Side-chain swaps in a nanobody against biotin carboxyl carrier protein

Target, the biotin carboxyl carrier protein of acetyl-CoA carboxylase from the Bacteroidota/Chlorobiota group: MEEKAKKPRFKSITVDETTYKTYTTKKFDERKPWEPDNPFKMVTFIPGTILKIFVKEGQEVKKGDTLLILEAMKMENEILAEINAKVKKIHAKVGDKIPKDYLFIEFE

Starting nanobody: EVQLVESGGGLVQPGGSLTLSCAASGFSGIFNAMAWYRQAPGKKRELVAGIIRDVLIRYMDSVKGRFTISRDNAKNSVYLQMNSLRAEDTAVYYCAAVKTRYTFDEEDMDYWGQGTLVTVSS

Backbone model:
Amino acid sequence: MEEKAKKPRFKSITVDETTYKTYTTKKFDERKPWEPDNPFKMVTFIPGTILKIFVKEGQEVKKGDTLLILEAMKMENEILAEINAKVKKIHAKVGDKIPKDYLFIEFE
Amino acid sequence: EVQLVESGGGLVQPGGSLTLSCAASGFSGIFNAMAWYRQAPGKKRELVAGIIRDVLIRYMDSVKGRFTISRDNAKNSVYLQMNSLRAEDTAVYYCAAVKTRYTFDEEDMDYWGQGTLVTVSS
Repeated sequence: MEEKAKKPRFKSITVDETTYKTYTTKKFDERKPWEPDNPFKMVTFIPGTILKIFVKEGQEVKKGDTLLILEAMKMENEILAEINAKVKKIHAKVGDKIPKDYLFIEFE
Repeated sequence: EVQLVESGGGLVQPGGSLTLSCAASGFSGIFNAMAWYRQAPGKKRELVAGIIRDVLIRYMDSVKGRFTISRDNAKNSVYLQMNSLRAEDTAVYYCAAVKTRYTFDEEDMDYWGQGTLVTVSS
């Protein structure tokens, strides 16, 4: 049993069934996201404050385009598009204090 | 063991451009953070640019708009495109990486390269 986050060797998941069955009592030990890595759903991995948003719902974006500015780790940080896609839904607005693991932009 | 190897440094005239590259070996995963630092003679080493995953980028103020950091996770590499170079950009540039933390703090870096010299001079 390796680290469970990236499991390219899912040869037998049943080996760890007991570990997963007790999952709810060890939530601090879990680093798995609630959903698979999905580039169409942008989720925060650190808390911060939205300072500026550069995109609108319906807008086409390319990988590397700046989507917003997040104040985190005591400084302003650019948040970039991970894929070429169209913005489907923006769940956050300027001024929002966003917790870790918050879905703030969806793409299509 | 993990090694970071920088390349692309050299002598360039003011206003010129360089692309620095840093390739990691000995690590099969994806670093949470990668960064470029620089140290000029007689000065403290300072963060030039950092990238967390593919989505969070920070630049020092004096390079914003001139430098672009990017990474290629398939090659475990990070790049620094430096445009409109100035004399004050002369320094040894270091690649750094962090396995599991989301940080750009110098003391938290797990691995450092040996550095590549960039000289901006007429």

The site comprised the target's strand from Met75 to Leu80 and its loop residues Phe45, Ile46, Met73 and Glu82. The nanobody's CDR2 paired with that strand through backbone hydrogen bonds, while CDR3 lay against Phe45, Ile46 and Met73. Numbering is sequential along each chain and follows no antibody scheme.

All structures and outcomes were computed, not measured. Each trial changed the nanobody and was compared with the reference, meaning the best design so far.

1. Swapping valine 55 to lysine in CDR2 gave predicted binding on par with the reference, which stayed. Lysine kept valine's contacts with target Phe45, Leu80 and Glu82 and added a salt bridge to Asp37. The pose shifted, forming other salt bridges but shedding some CDR2 contacts, so gains and losses may have cancelled.

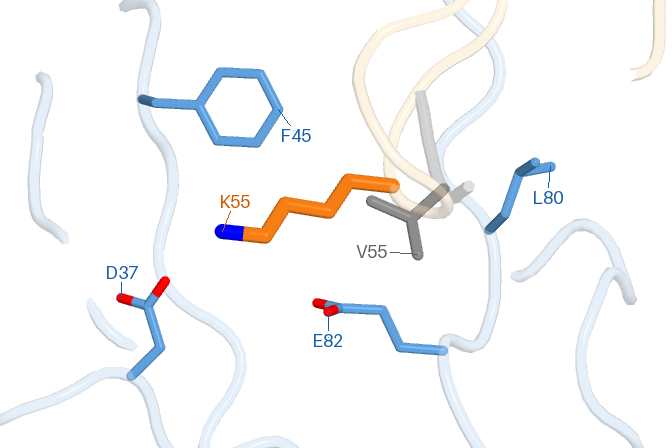
Valine 55 (old, gray) to lysine (new, orange), with target Asp37, Phe45, Leu80 and Glu82 in blue. Only one of the repeated predictions is pictured each time, with dashes for its possible hydrogen bonds; the text counts only contacts that most of the models share.

2. After arginine 53 to tryptophan and tyrosine 102 to tryptophan, the binder was predicted to hold on far more loosely than the reference. Both original residues, in CDR2 and CDR3 respectively, had touched target Phe45, and the variant could not be placed reliably. Two bulky rings may have crowded that patch.

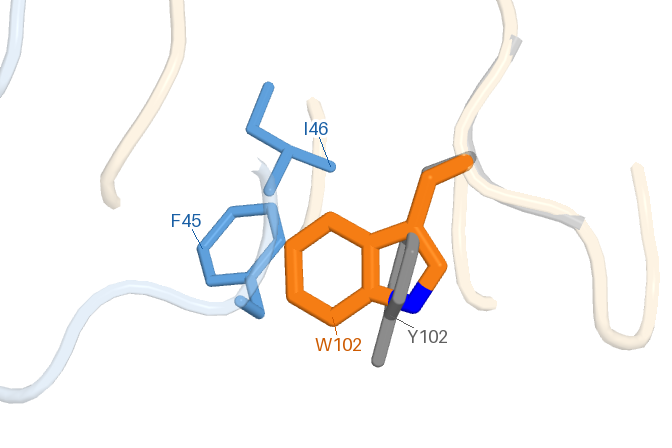
Tyrosine 102 to tryptophan, overlaid on the earlier pose beside target Phe45 and Ile46.

3. Predicted affinity after arginine 58 to tyrosine and aspartate 105 to glutamate improved, making this the reference. Tyr58 gave up hydrogen bonds to target Ala72, Met73 and Asn77 but stayed against Met75, which binder Phe104 now also reached. Position 105 had no stable contact before or after. An aromatic ring plausibly suits methionine, though neither swap was tested alone.

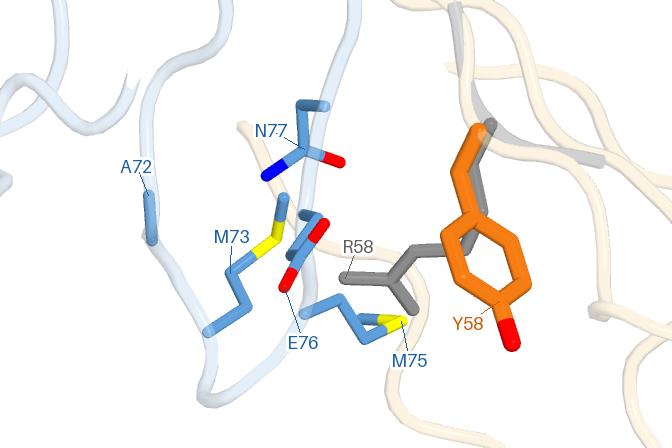
Arginine 58 to tyrosine, with target Ala72, Met73, Met75 and Asn77.

4. The variant with tyrosine 58 to arginine and tyrosine 102 to phenylalanine was expected to bind more weakly than the reference. Arg58 recovered hydrogen bonds to target Ala72 and Asn77, and Phe102 still met Phe45 and Ile46. However, the pose moved and binder Phe104 left target Met75, perhaps costing more than those bonds returned.

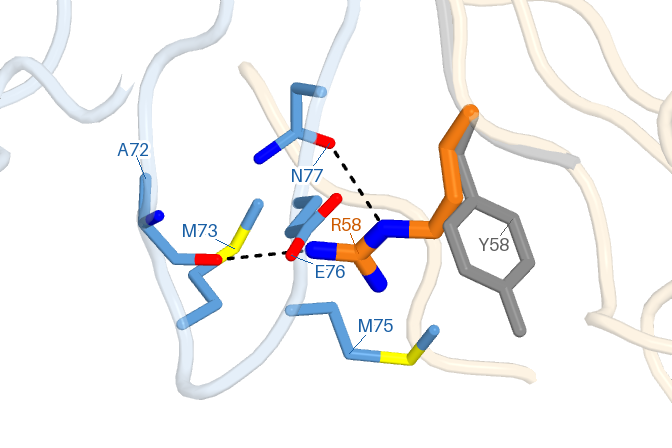
Tyrosine 58 to arginine, with target Ala72, Met75 and Asn77.

5. With threonine 103 to valine and phenylalanine 104 to tryptophan in CDR3, the modelled grip was far looser. Thr103 had only grazed target Met73, whereas Phe104 had rested on both Met73 and Met75. No dependable pose emerged, so a poor fit of the larger ring is only a guess.

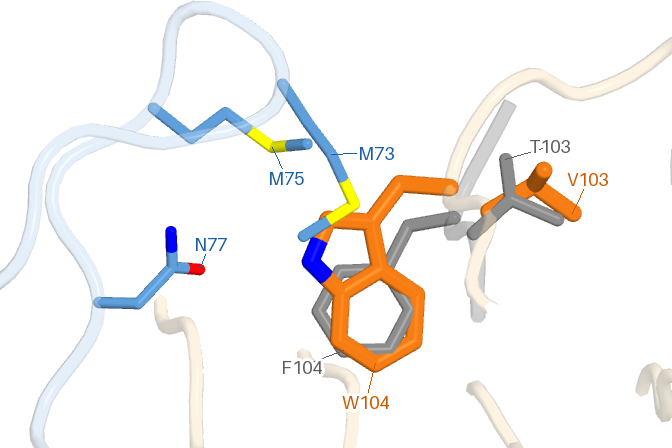
Threonine 103 to valine and phenylalanine 104 to tryptophan, overlaid on the earlier pose near target Met73 and Met75.

6. Computed affinity after serine 28 to threonine was essentially unchanged, and the reference stood. Neither side chain made a lasting target contact from this CDR1 position, so the extra methyl probably had little to act on.

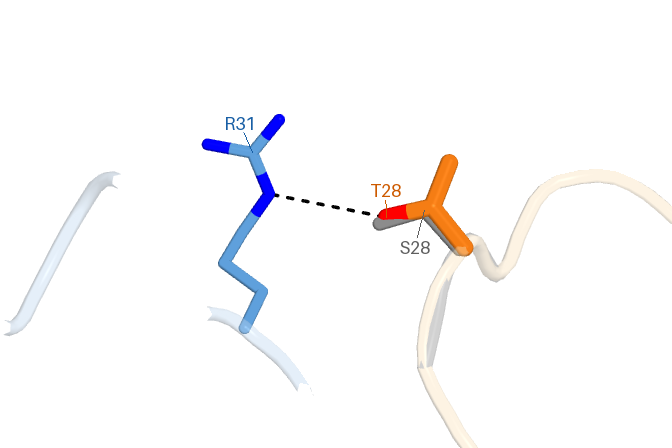
Serine 28 to threonine, with target Arg31.

7. Swapping phenylalanine 104 to leucine was predicted to weaken binding greatly. The ring had covered target Met73 and Met75, and with leucine the binder had no convincing placement. This design may have depended on the larger side chain to seat CDR3.

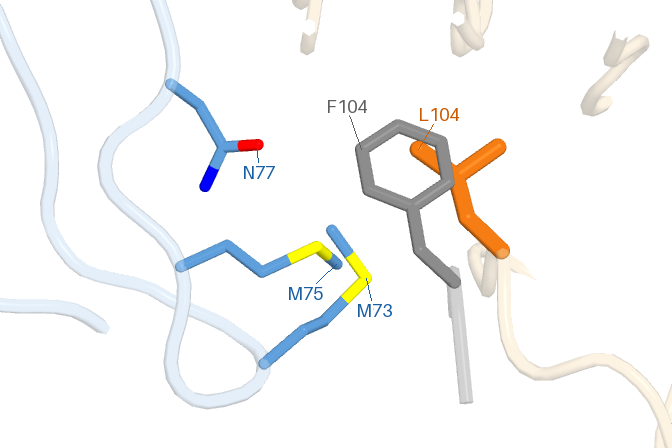
Phenylalanine 104 to leucine, with target Met73, Met75 and Asn77.

8. After tyrosine 102 to aspartate, the binder was predicted to hold on far more tightly and became the reference. Asp102 still touched target Phe45 and Ile46, although binder Leu56 lost Ile46. CDR1 now joined in: Phe27 met target Pro33, Ile30 met Trp34, and Asn32 hydrogen-bonded to the Trp34 backbone. Aspartate is no natural partner for a hydrophobic patch, so its smaller size may have helped by letting CDR1 approach.

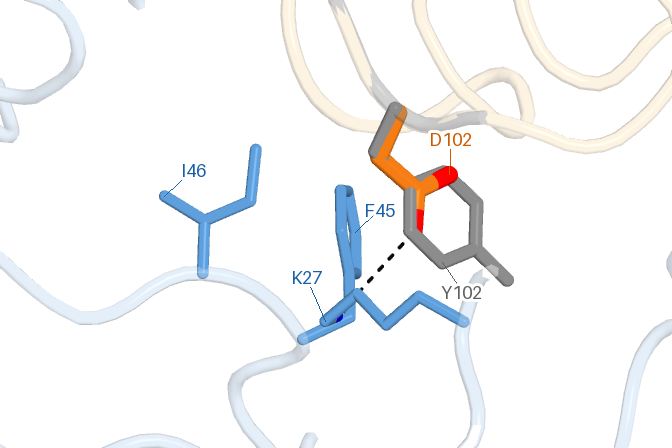
Tyrosine 102 to aspartate, with target Lys27, Phe45 and Ile46.

9. Expected affinity after tyrosine 58 to aspartate and arginine 101 to valine fell sharply. Tyr58 had leaned on target Met75, while Arg101 in CDR3 had only brushed Lys27 and Phe28. The variant gave no trustworthy pose. A carboxylate seems ill suited to methionine, but either swap could have been responsible.

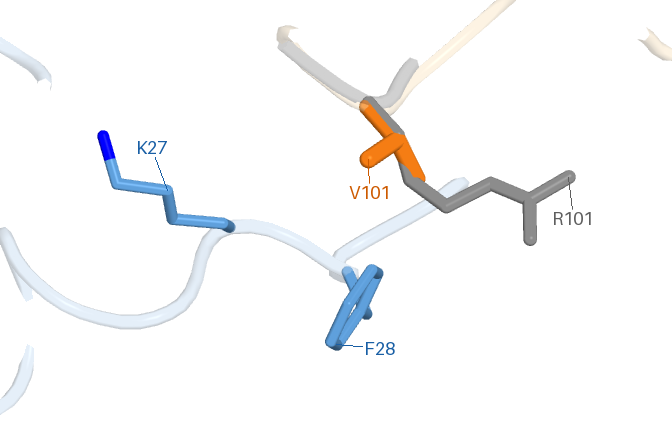
Arginine 101 to valine, overlaid on the earlier pose near target Lys27 and Phe28.

10. The tyrosine 58 to isoleucine variant was predicted to bind far more weakly, and its position on the target was uncertain. Hydrophobicity alone was apparently not enough beside target Met75, where a short, branched side chain may lack the ring's reach and flat face.

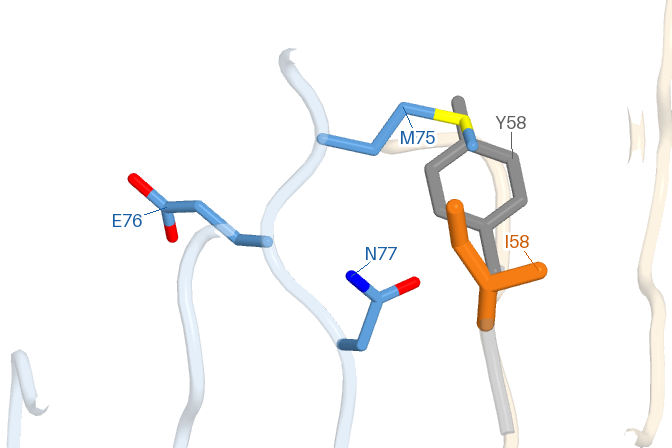
Tyrosine 58 to isoleucine, overlaid on the earlier pose near target Met75, Glu76 and Asn77.

11. After asparagine 32 to glutamine and aspartate 54 to serine, the modelled binder held on about as tightly as the reference, which was retained. Both positions lost target Trp34, and Ser54 only skimmed Leu80. In the shifted pose, binder Ile30 left Trp34 and replaced Phe27 against target Pro33. The contacts do not explain why these losses cost so little.

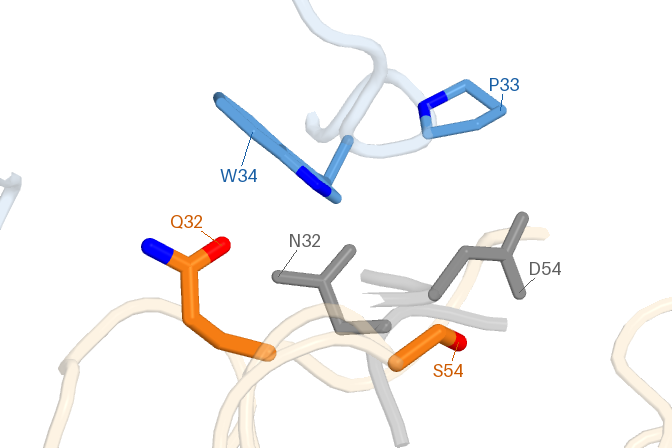
Asparagine 32 to glutamine and aspartate 54 to serine, with target Pro33 and Trp34.

12. Predicted affinity after phenylalanine 104 to leucine improved, and the swap was carried forward. Leucine kept both target Met73 and Met75, while binder Tyr59 lost Glu78, so the contacts offer no clear reason for the gain. The same swap had fared very badly in trial 7, and the only sequence difference was Asp102. Perhaps the broader interface that came with it made the ring dispensable.

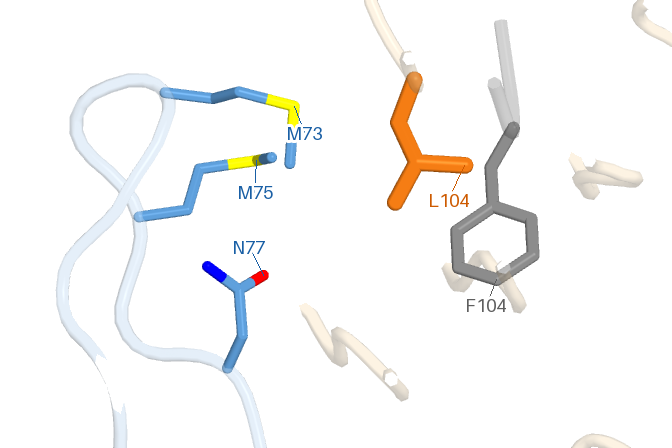
Phenylalanine 104 to leucine, with target Met73, Met75 and Asn77.

13. Combining isoleucine 57 to threonine with tyrosine 58 to arginine was expected to give much weaker binding. Thr57 added a hydrogen bond to target Glu78, and Arg58 one to Asn77. Among other changes, binder Leu47, Leu56 and Asp102 lost target Met75, Met73 and Ile46, respectively. The new polar contacts apparently could not make up for that packing.

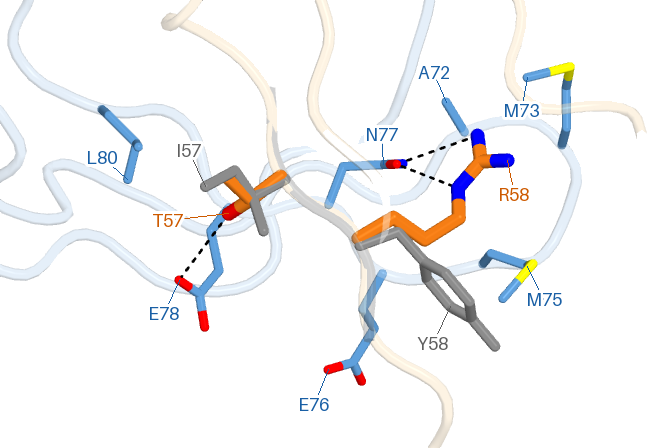
Isoleucine 57 to threonine and tyrosine 58 to arginine, with target Met75, Asn77, Glu78 and Leu80.

14. After arginine 53 to lysine and threonine 100 to valine, the predicted hold was looser. Lys53 kept target Phe45 and added Trp34, while position 100 in CDR3 traded glancing contacts with Lys32 and Pro33 for one with Arg31. Binder Leu104 came away from target Met73, which may explain the decline.

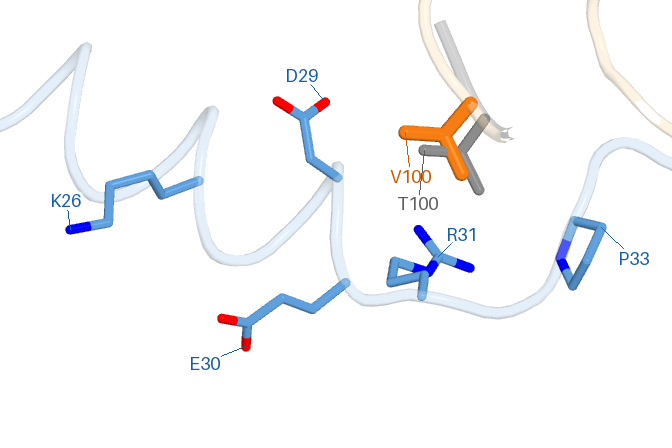
Threonine 100 to valine, with target Arg31 and Pro33.

15. Computed affinity after valine 55 to tyrosine was greatly reduced. Tyrosine preserved valine's contacts and spread onto target Met42 and Leu80, but neighbouring binder Leu56 lost Met73. The ring may have disturbed the seating of CDR2 even while touching more of the target.

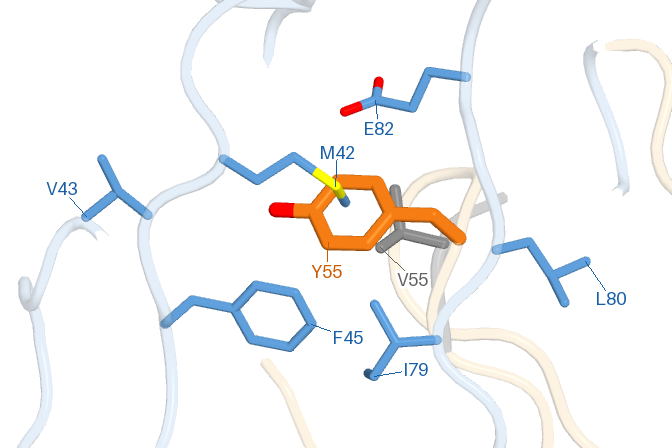
Valine 55 to tyrosine, with target Met42, Phe45, Leu80 and Glu82.

16. The variant with isoleucine 52 to leucine and isoleucine 57 to arginine was predicted to bind more strongly and became the reference. Leu52 stayed on target Phe45. Arg57 kept the Leu80 contact and the backbone bond to Glu78, and added a salt bridge to that glutamate. The pose shifted, and binder Glu105 reached target Met73. The charge pair is a plausible cause, though the swaps were not separated.

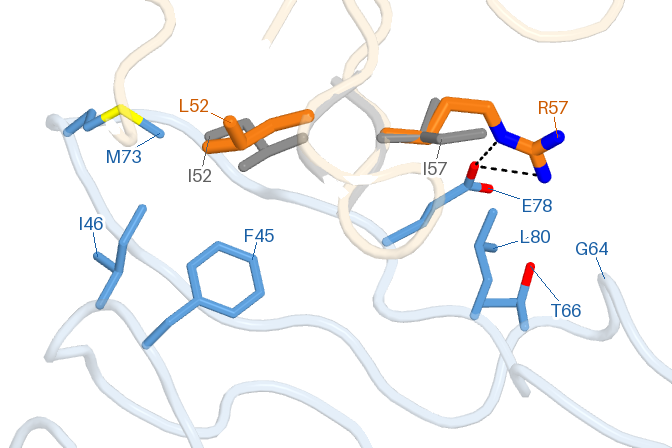
Isoleucine 52 to leucine and isoleucine 57 to arginine, with target Phe45, Met73, Glu78 and Leu80.

17. After tyrosine 58 to arginine and lysine 99 to arginine, the binder was expected to hold on far more loosely. Position 99 in CDR3 had no persistent contact either way. Arg58 touched target Met75 and hydrogen-bonded to Asn77, but binder Leu104 lost Met75 and Glu105 lost Met73, again suggesting that methionine coverage mattered more.

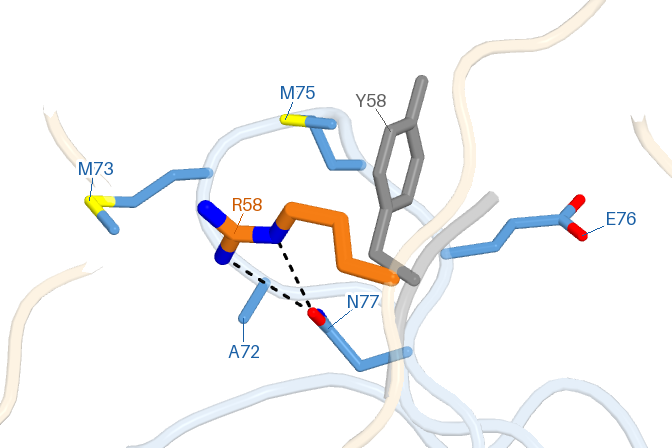
Tyrosine 58 to arginine, with target Met73, Met75 and Asn77.

The best design came from trial 16 and was predicted to bind far better than the start. It carried Leu52, Arg57, Tyr58, Asp102, Leu104 and Glu105.

Final sequence: EVQLVESGGGLVQPGGSLTLSCAASGFSGIFNAMAWYRQAPGKKRELVAGILRDVLRYYMDSVKGRFTISRDNAKNSVYLQMNSLRAEDTAVYYCAAVKTRDTLEEEDMDYWGQGTLVTVSS

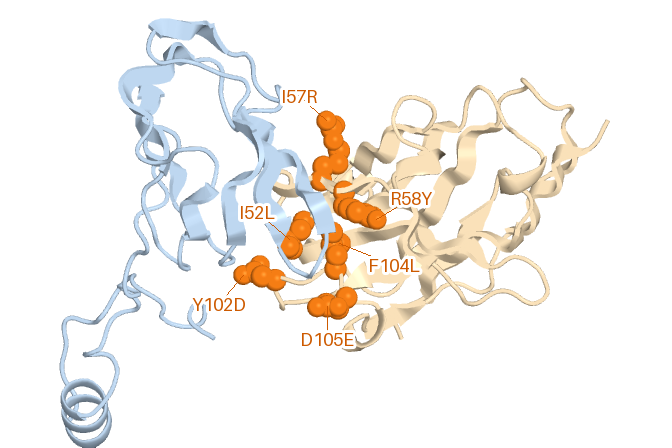
The final complex, with the target pale blue, the binder pale orange and the changed side chains as orange spheres.

For this target, the predictions favored a CDR2 paired with the strand, with binder positions 55 and 57 bonding to the backbones of target Leu80 and Glu78. Valine or lysine served at 55. Arginine at 57, facing Glu78, did well together with leucine at 52 against target Phe45. Binder Leu56, never varied, lay against target Met73, Asn77 and Ile79.

They also favored covering target Met73 and Met75, with tyrosine at binder position 58, framework Leu47 and a hydrophobic residue at 104. Aspartate at 102 brought the largest predicted gain, and leucine beat phenylalanine at 104 only once it was present.

The predictions argued against tyrosine at 55 and isoleucine at 58. Arginine or aspartate at 58 and tryptophan at 102 or 104 also looked unfavorable, though these were only tested alongside other swaps. Added hydrogen bonds did not appear to pay when they came with lost packing on the target's methionines.